Q: A protein surface that mixes lysines and arginines with hydrophobic patches poses a chemical problem: how can a binder cover the greasy parts while satisfying the charges beside them? The target here is trans-hexaprenyltranstransferase from Thermoanaerobacterium.

Target sequence: MFDKYEFVKEDMKKIDEFILANVKTNSPTIKKAIDDLVLSGGKRIRPLLVIAIARMGEYSEEKIIPIAASIEIMHMATLIHDDIIDDSKMRRGQKSVQSKYGKETAVFTGDFLFSQAFNLIADIISKENLKLIAKGVKAICEGEIEQFDNRYNLDLSIKKYLKRIYRKTALLFAISCESGASQAGLPKEMIRAMRHFGLEIGTAFQIVDDILDYEGVERVVGKPLGSDLLNGIYTLPLIYALKTDRKKVIKGILRKRDLSRRDVNCIIKEVKLSGGIDYAKELALKYVKKAVKYLEVIPDCEQKSLMMDIADDVLKRNH

Starting minibinder, 65 residues: LIEPDLRGVTNESEFFLLYIDIIEEWFDSDDDNVDNVVDTISDQARYAYAAYDEAVAAARTEARR

A: The binder meets this surface with two helices and the loop between them. All the structures and binding effects described here come from computation, and none is measured.

Q: Characterise the binding outcome of the binder mutation E12D.

A: Predicted binding is essentially unchanged. The shorter aspartate still lies against the target's K188 and R192 and keeps the salt bridges to R192 and R195, so either acid seems able to reach. The working design keeps E12.

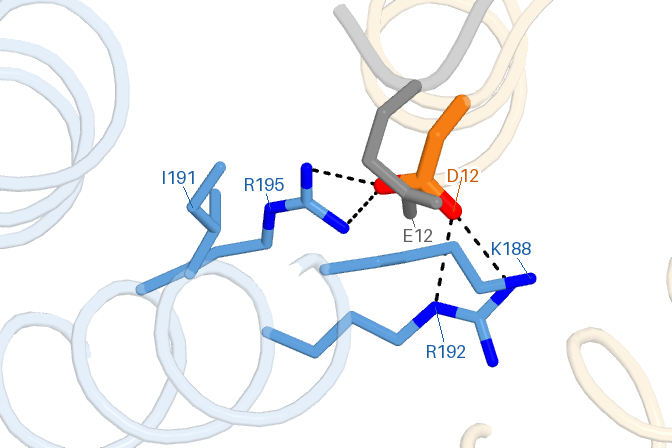
E12D, with the old side chain in gray, the new one in orange, and target residues K188, I191, R192 and R195 in blue. The close-ups each come from a single predicted structure, whose polar contacts are dashed; a bond that most other predictions lack is treated as absent in the text.

Q: Does Y49Q weaken binding?

A: Yes, it is predicted to. In helix 2, Y49 rests against the target's R192 and H196 and hydrogen-bonds to R195 and H196. Glutamine keeps the arginine contacts but loses both interactions with H196. That may explain the drop, even though the binder's Y19 picks up a hydrogen bond to that histidine.

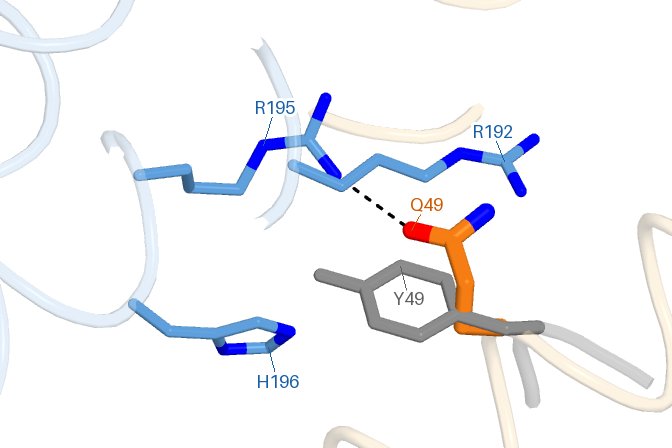
Y49Q with target residues R192, R195 and H196.

Q: What's the effect of D28W on binding?

A: Negative, and strongly so in the prediction. D28, at the end of helix 1, forms a salt bridge with the target's K163. Trading that charge for a bulky ring is a plausible cause, but the variant cannot be placed reliably on the target, so its contacts are unknown.

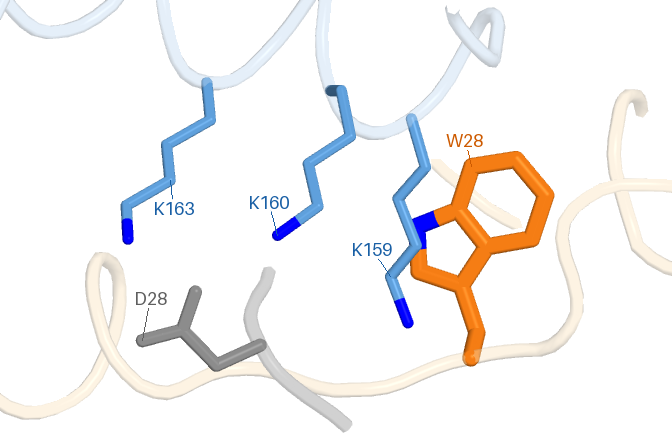
D28W laid onto the earlier design's pose, with target residues K159, K160 and K163.

Q: Should the F27V variant bind worse than the working design?

A: Yes, worse binding is expected. F27 in helix 1 nestles against the target's L162, K163 and Y166. Valine touches K159 and K163 instead, and is probably too small to cover the hydrophobic leucine and tyrosine.

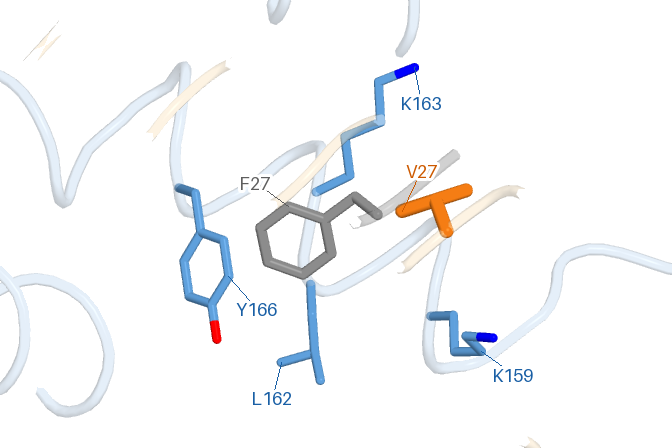
F27V with target residues K159, L162, K163 and Y166.

Q: How would binding shift if the binder took on V38I?

A: It is predicted to strengthen. V38 in helix 2 contacts the target's Y287 and K290. Isoleucine keeps both, reaches L283 and K286, and adds a backbone hydrogen bond to K290. Its extra carbon seems to fill space along that target helix. V38I enters the working design.

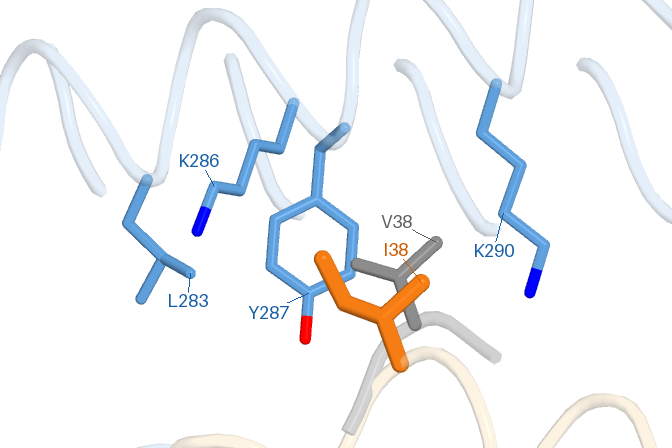
V38I with target residues L283, K286, Y287 and K290.

Q: Tell me plainly whether F15L helps or harms.

A: It helps, by prediction, and is carried forward. F15 in helix 1 has no lasting target contact, and leucine only grazes the target's R192. Elsewhere, the binder's F16 gains contact with target I175, binder E24 pairs with target K163, and binder F27 meets target K159. The benefit may therefore be indirect.

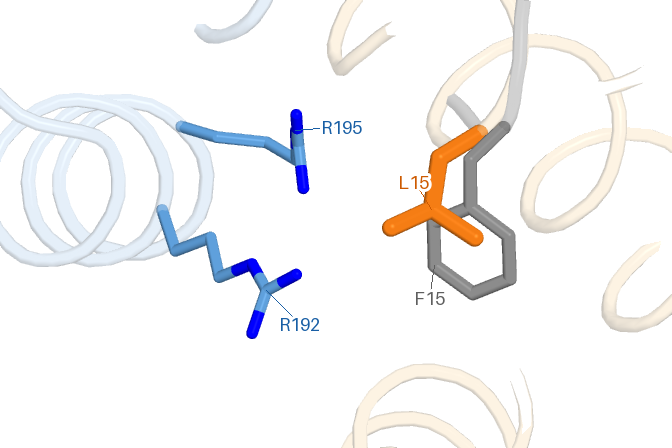
F15L with target residues R192 and R195.

Q: How would you characterise binding with L17A?

A: About unchanged in the model. L17 in helix 1 lies across the target's K131, L132 and K135, whereas alanine reaches only K135. The lost contacts apparently contribute little, though the working design retains leucine.

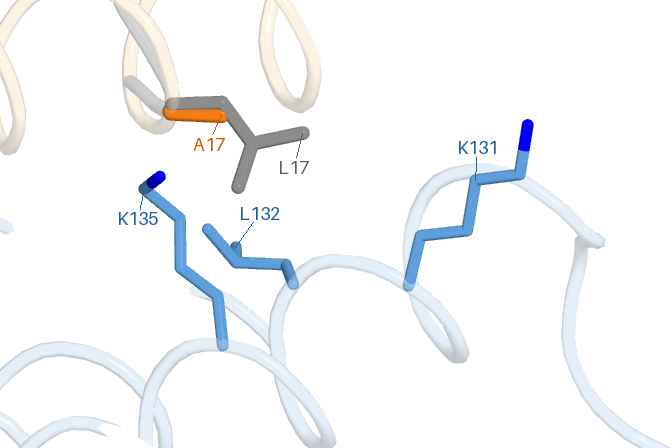
L17A with target residues K131, L132 and K135.

Q: Does E12L weaken binding?

A: Yes, predicted binding falls sharply. Leucine touches the target's K188 and I191 but cannot make glutamate's salt bridges to R192 and R195, and a backbone hydrogen bond to R195 goes too. Since aspartate is tolerated here, the negative charge seems to matter more than exact length.

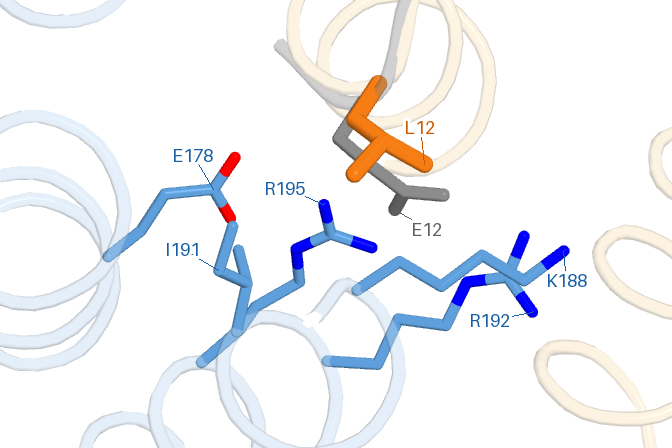
E12L with target residues E178, K188, I191, R192 and R195.

Q: What's the effect of V56I?

A: Neutral, as computed. Neither side chain at this helix 2 position stays in contact with the target, so the added carbon presumably has nothing to engage. V56 stays.

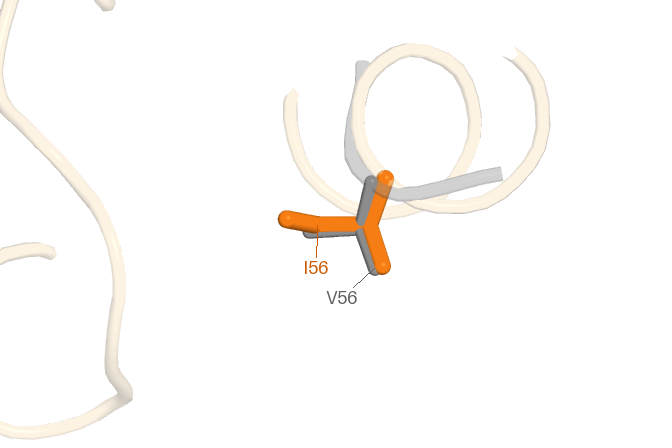
V56I, with no target residue close enough to be drawn.

Q: For deciding what to keep, should Y19F bind worse than the working design?

A: No, it is expected to bind about the same. Both rings sit against the target's H196 from helix 1, suggesting that this tyrosine's hydroxyl is dispensable. The mutation is not carried forward.

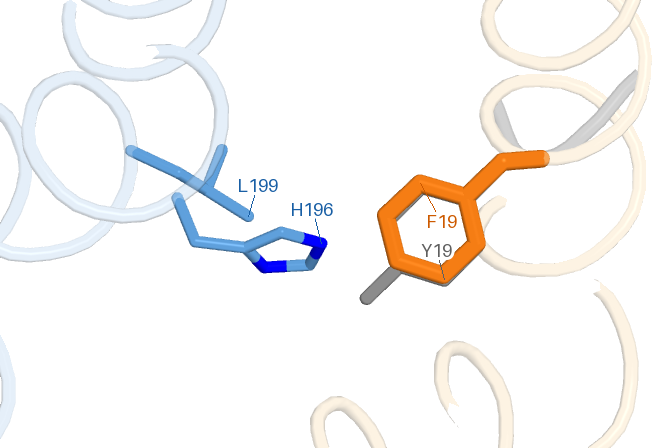
Y19F with target residues H196 and L199.

Q: How would binding shift with W26I?

A: The prediction is that it strengthens, and I26 joins the working design. Late in helix 1, W26 leans on the target's K159 and makes a backbone hydrogen bond to it, while isoleucine hardly reaches it.

The surrounding contacts rearrange. The binder's D32 and D35 gain salt bridges to target K159 and K286, respectively, and binder F27 trades packing against K159 for a backbone hydrogen bond. Binder S29 loses its side-chain bond to K159, and binder V37 leaves target L162. Removing the large ring may let the nearby acids pair with the lysines.

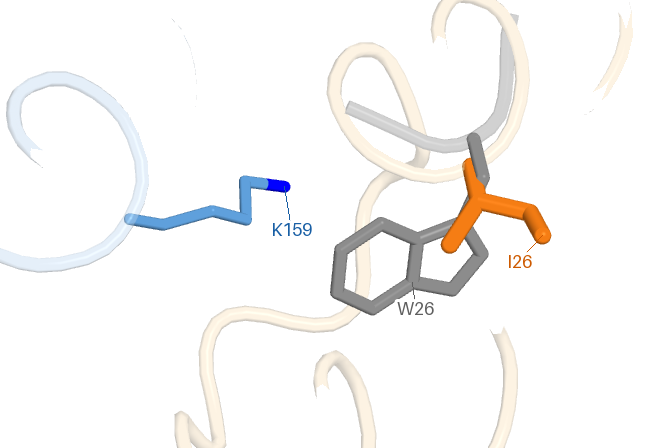
W26I with target residue K159.

Q: Plainly, does Y49W help or harm?

A: It harms predicted binding. Tryptophan preserves the packing against the target's R192 and H196 but loses tyrosine's hydrogen bonds to R195 and H196. Taken with Y49Q, this suggests the position needs both a ring and a well-placed polar group.

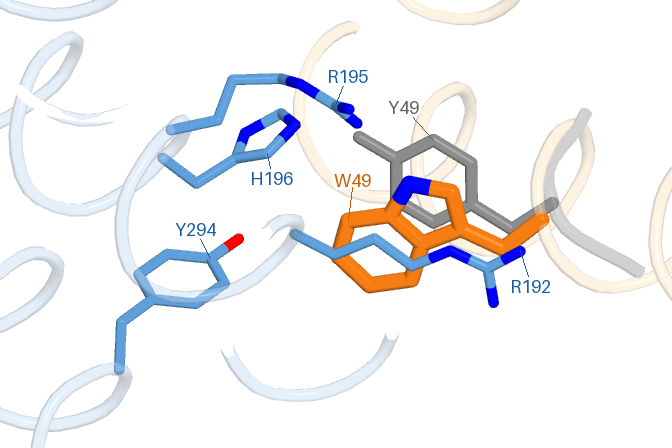
Y49W with target residues R192, R195, H196 and Y294.

Q: Characterise the outcome of E14S.

A: Modelled binding is much the same. E14 in helix 1 only brushes the target's E128, and serine makes no persistent contact. Removing a like charge at this margin brings no evident benefit, so E14 remains.

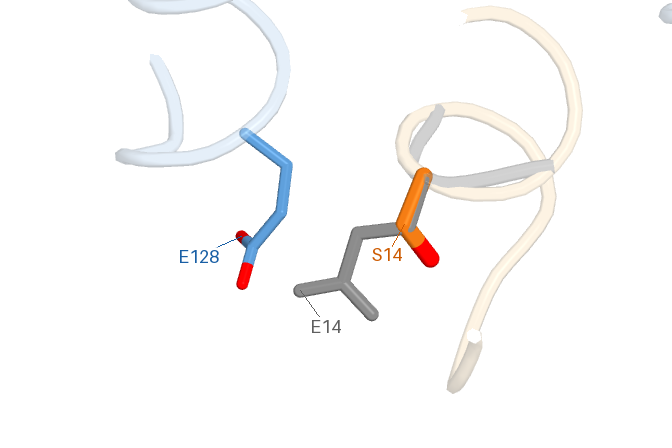
E14S with target residue E128.

Q: Does F27Y weaken binding?

A: No, predicted binding looks unaffected. Tyrosine covers the target's L162, K163 and Y166 as phenylalanine does, and keeps the backbone hydrogen bond to K159. Set beside F27V, this points to the ring as the useful feature. F27 stays.

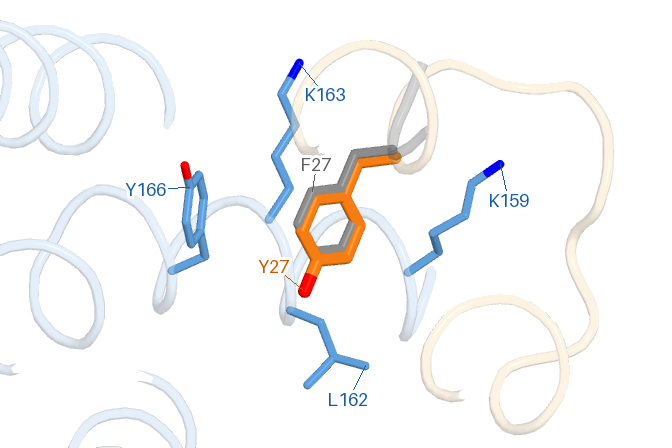
F27Y with target residues K159, L162, K163 and Y166.

Q: What's the effect of D32Q?

A: Neutral, according to the prediction. The loop's D32 forms a salt bridge with the target's K159, while glutamine just skims S157 and K159. That bridge seems expendable, which cautions against crediting it alone for the W26I gain. The working design keeps D32.

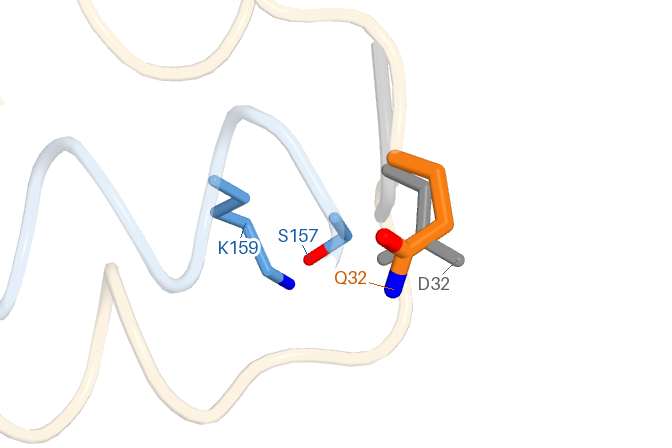
D32Q with target residues S157 and K159.

Q: Should the S29D variant bind worse than the working design?

A: Yes, it is computed to bind worse. Either loop residue makes a backbone hydrogen bond to the target's K159, but with aspartate, binder D32 loses its bridge to K159 and binder I38 loses a contact with target L162. Another acid may unsettle an already acidic loop, although the contacts do not establish the cause.

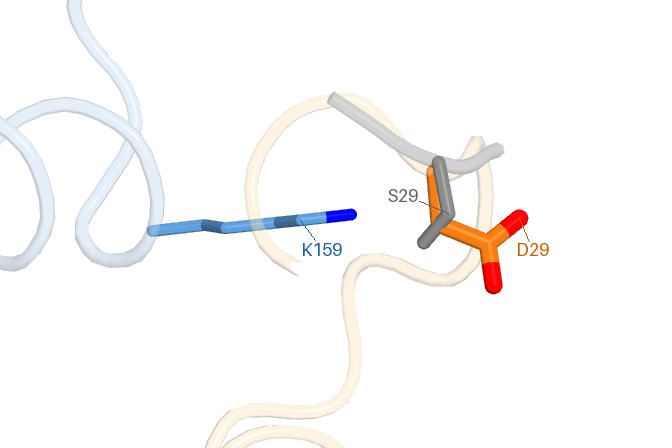
S29D with target residue K159.

Q: How would binding shift if the binder took on F16E?

A: It is expected to weaken. From helix 1, F16 sits among the target's L132, L171, A174, I175, E178 and R195. Glutamate keeps the packing only with L132 and R195, and brings its charge near the acidic E178. A new salt bridge to R195 apparently cannot make up for that repulsion and the lost hydrophobic contact.

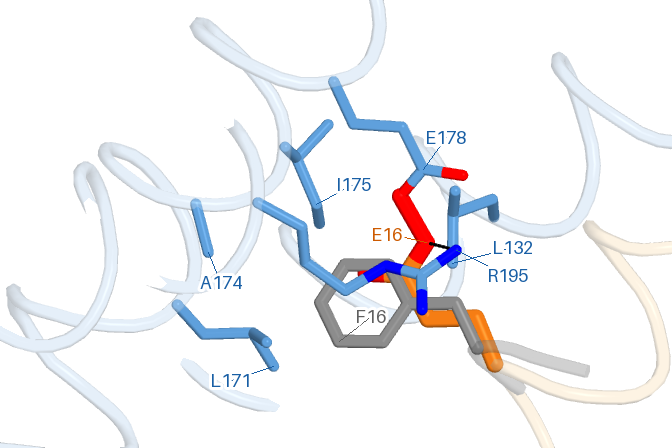
F16E with target residues L132, L171, A174, I175, E178 and R195.

Q: Which design comes out best overall?

A: The one carrying V38I, F15L and W26I. It is predicted to bind far better than the starting design, and its interface is modelled with confidence.

Its sequence: LIEPDLRGVTNESELFLLYIDIIEEIFDSDDDNVDNVIDTISDQARYAYAAYDEAVAAARTEARR

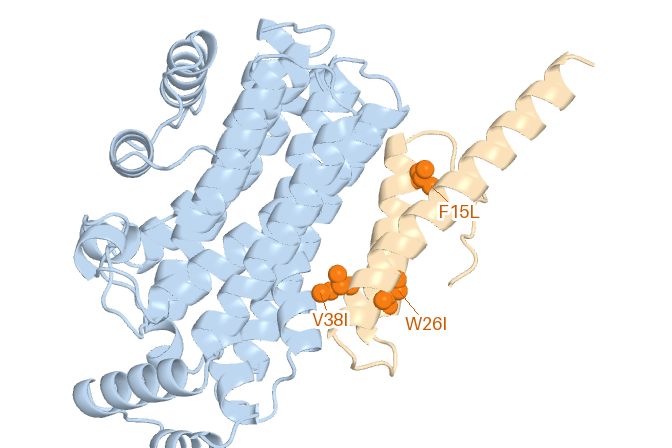
The whole final complex, with the target in pale blue, the binder in pale orange, and side chains that differ from the start as orange spheres.

Q: What does this target want from a binder?

A: The predictions favor hydrophobic anchors flanked by well-placed acids. On the binder, that means F16 in the patch around target L132 and L171, an aromatic ring at 27 over target L162 and Y166, and isoleucine at 38 beside target Y287. Tyrosine at 49 supplies both packing and hydrogen bonds around target H196. The favored charges are either acid at 12, facing target R192 and R195, and aspartate at 28, facing target K163. At binder positions 15 and 26, leucine and isoleucine fare better than the larger rings they replace, while 14, 17, 19, 32 and 56 tolerate the mutations tried.

The predictions argue against swapping the acids at 12 and 28 for hydrophobic residues, shrinking 27, or replacing Y49. They also disfavor adding acid at 16 or 29: even on a surface this rich in lysine and arginine, a negative charge has to suit its immediate neighbors.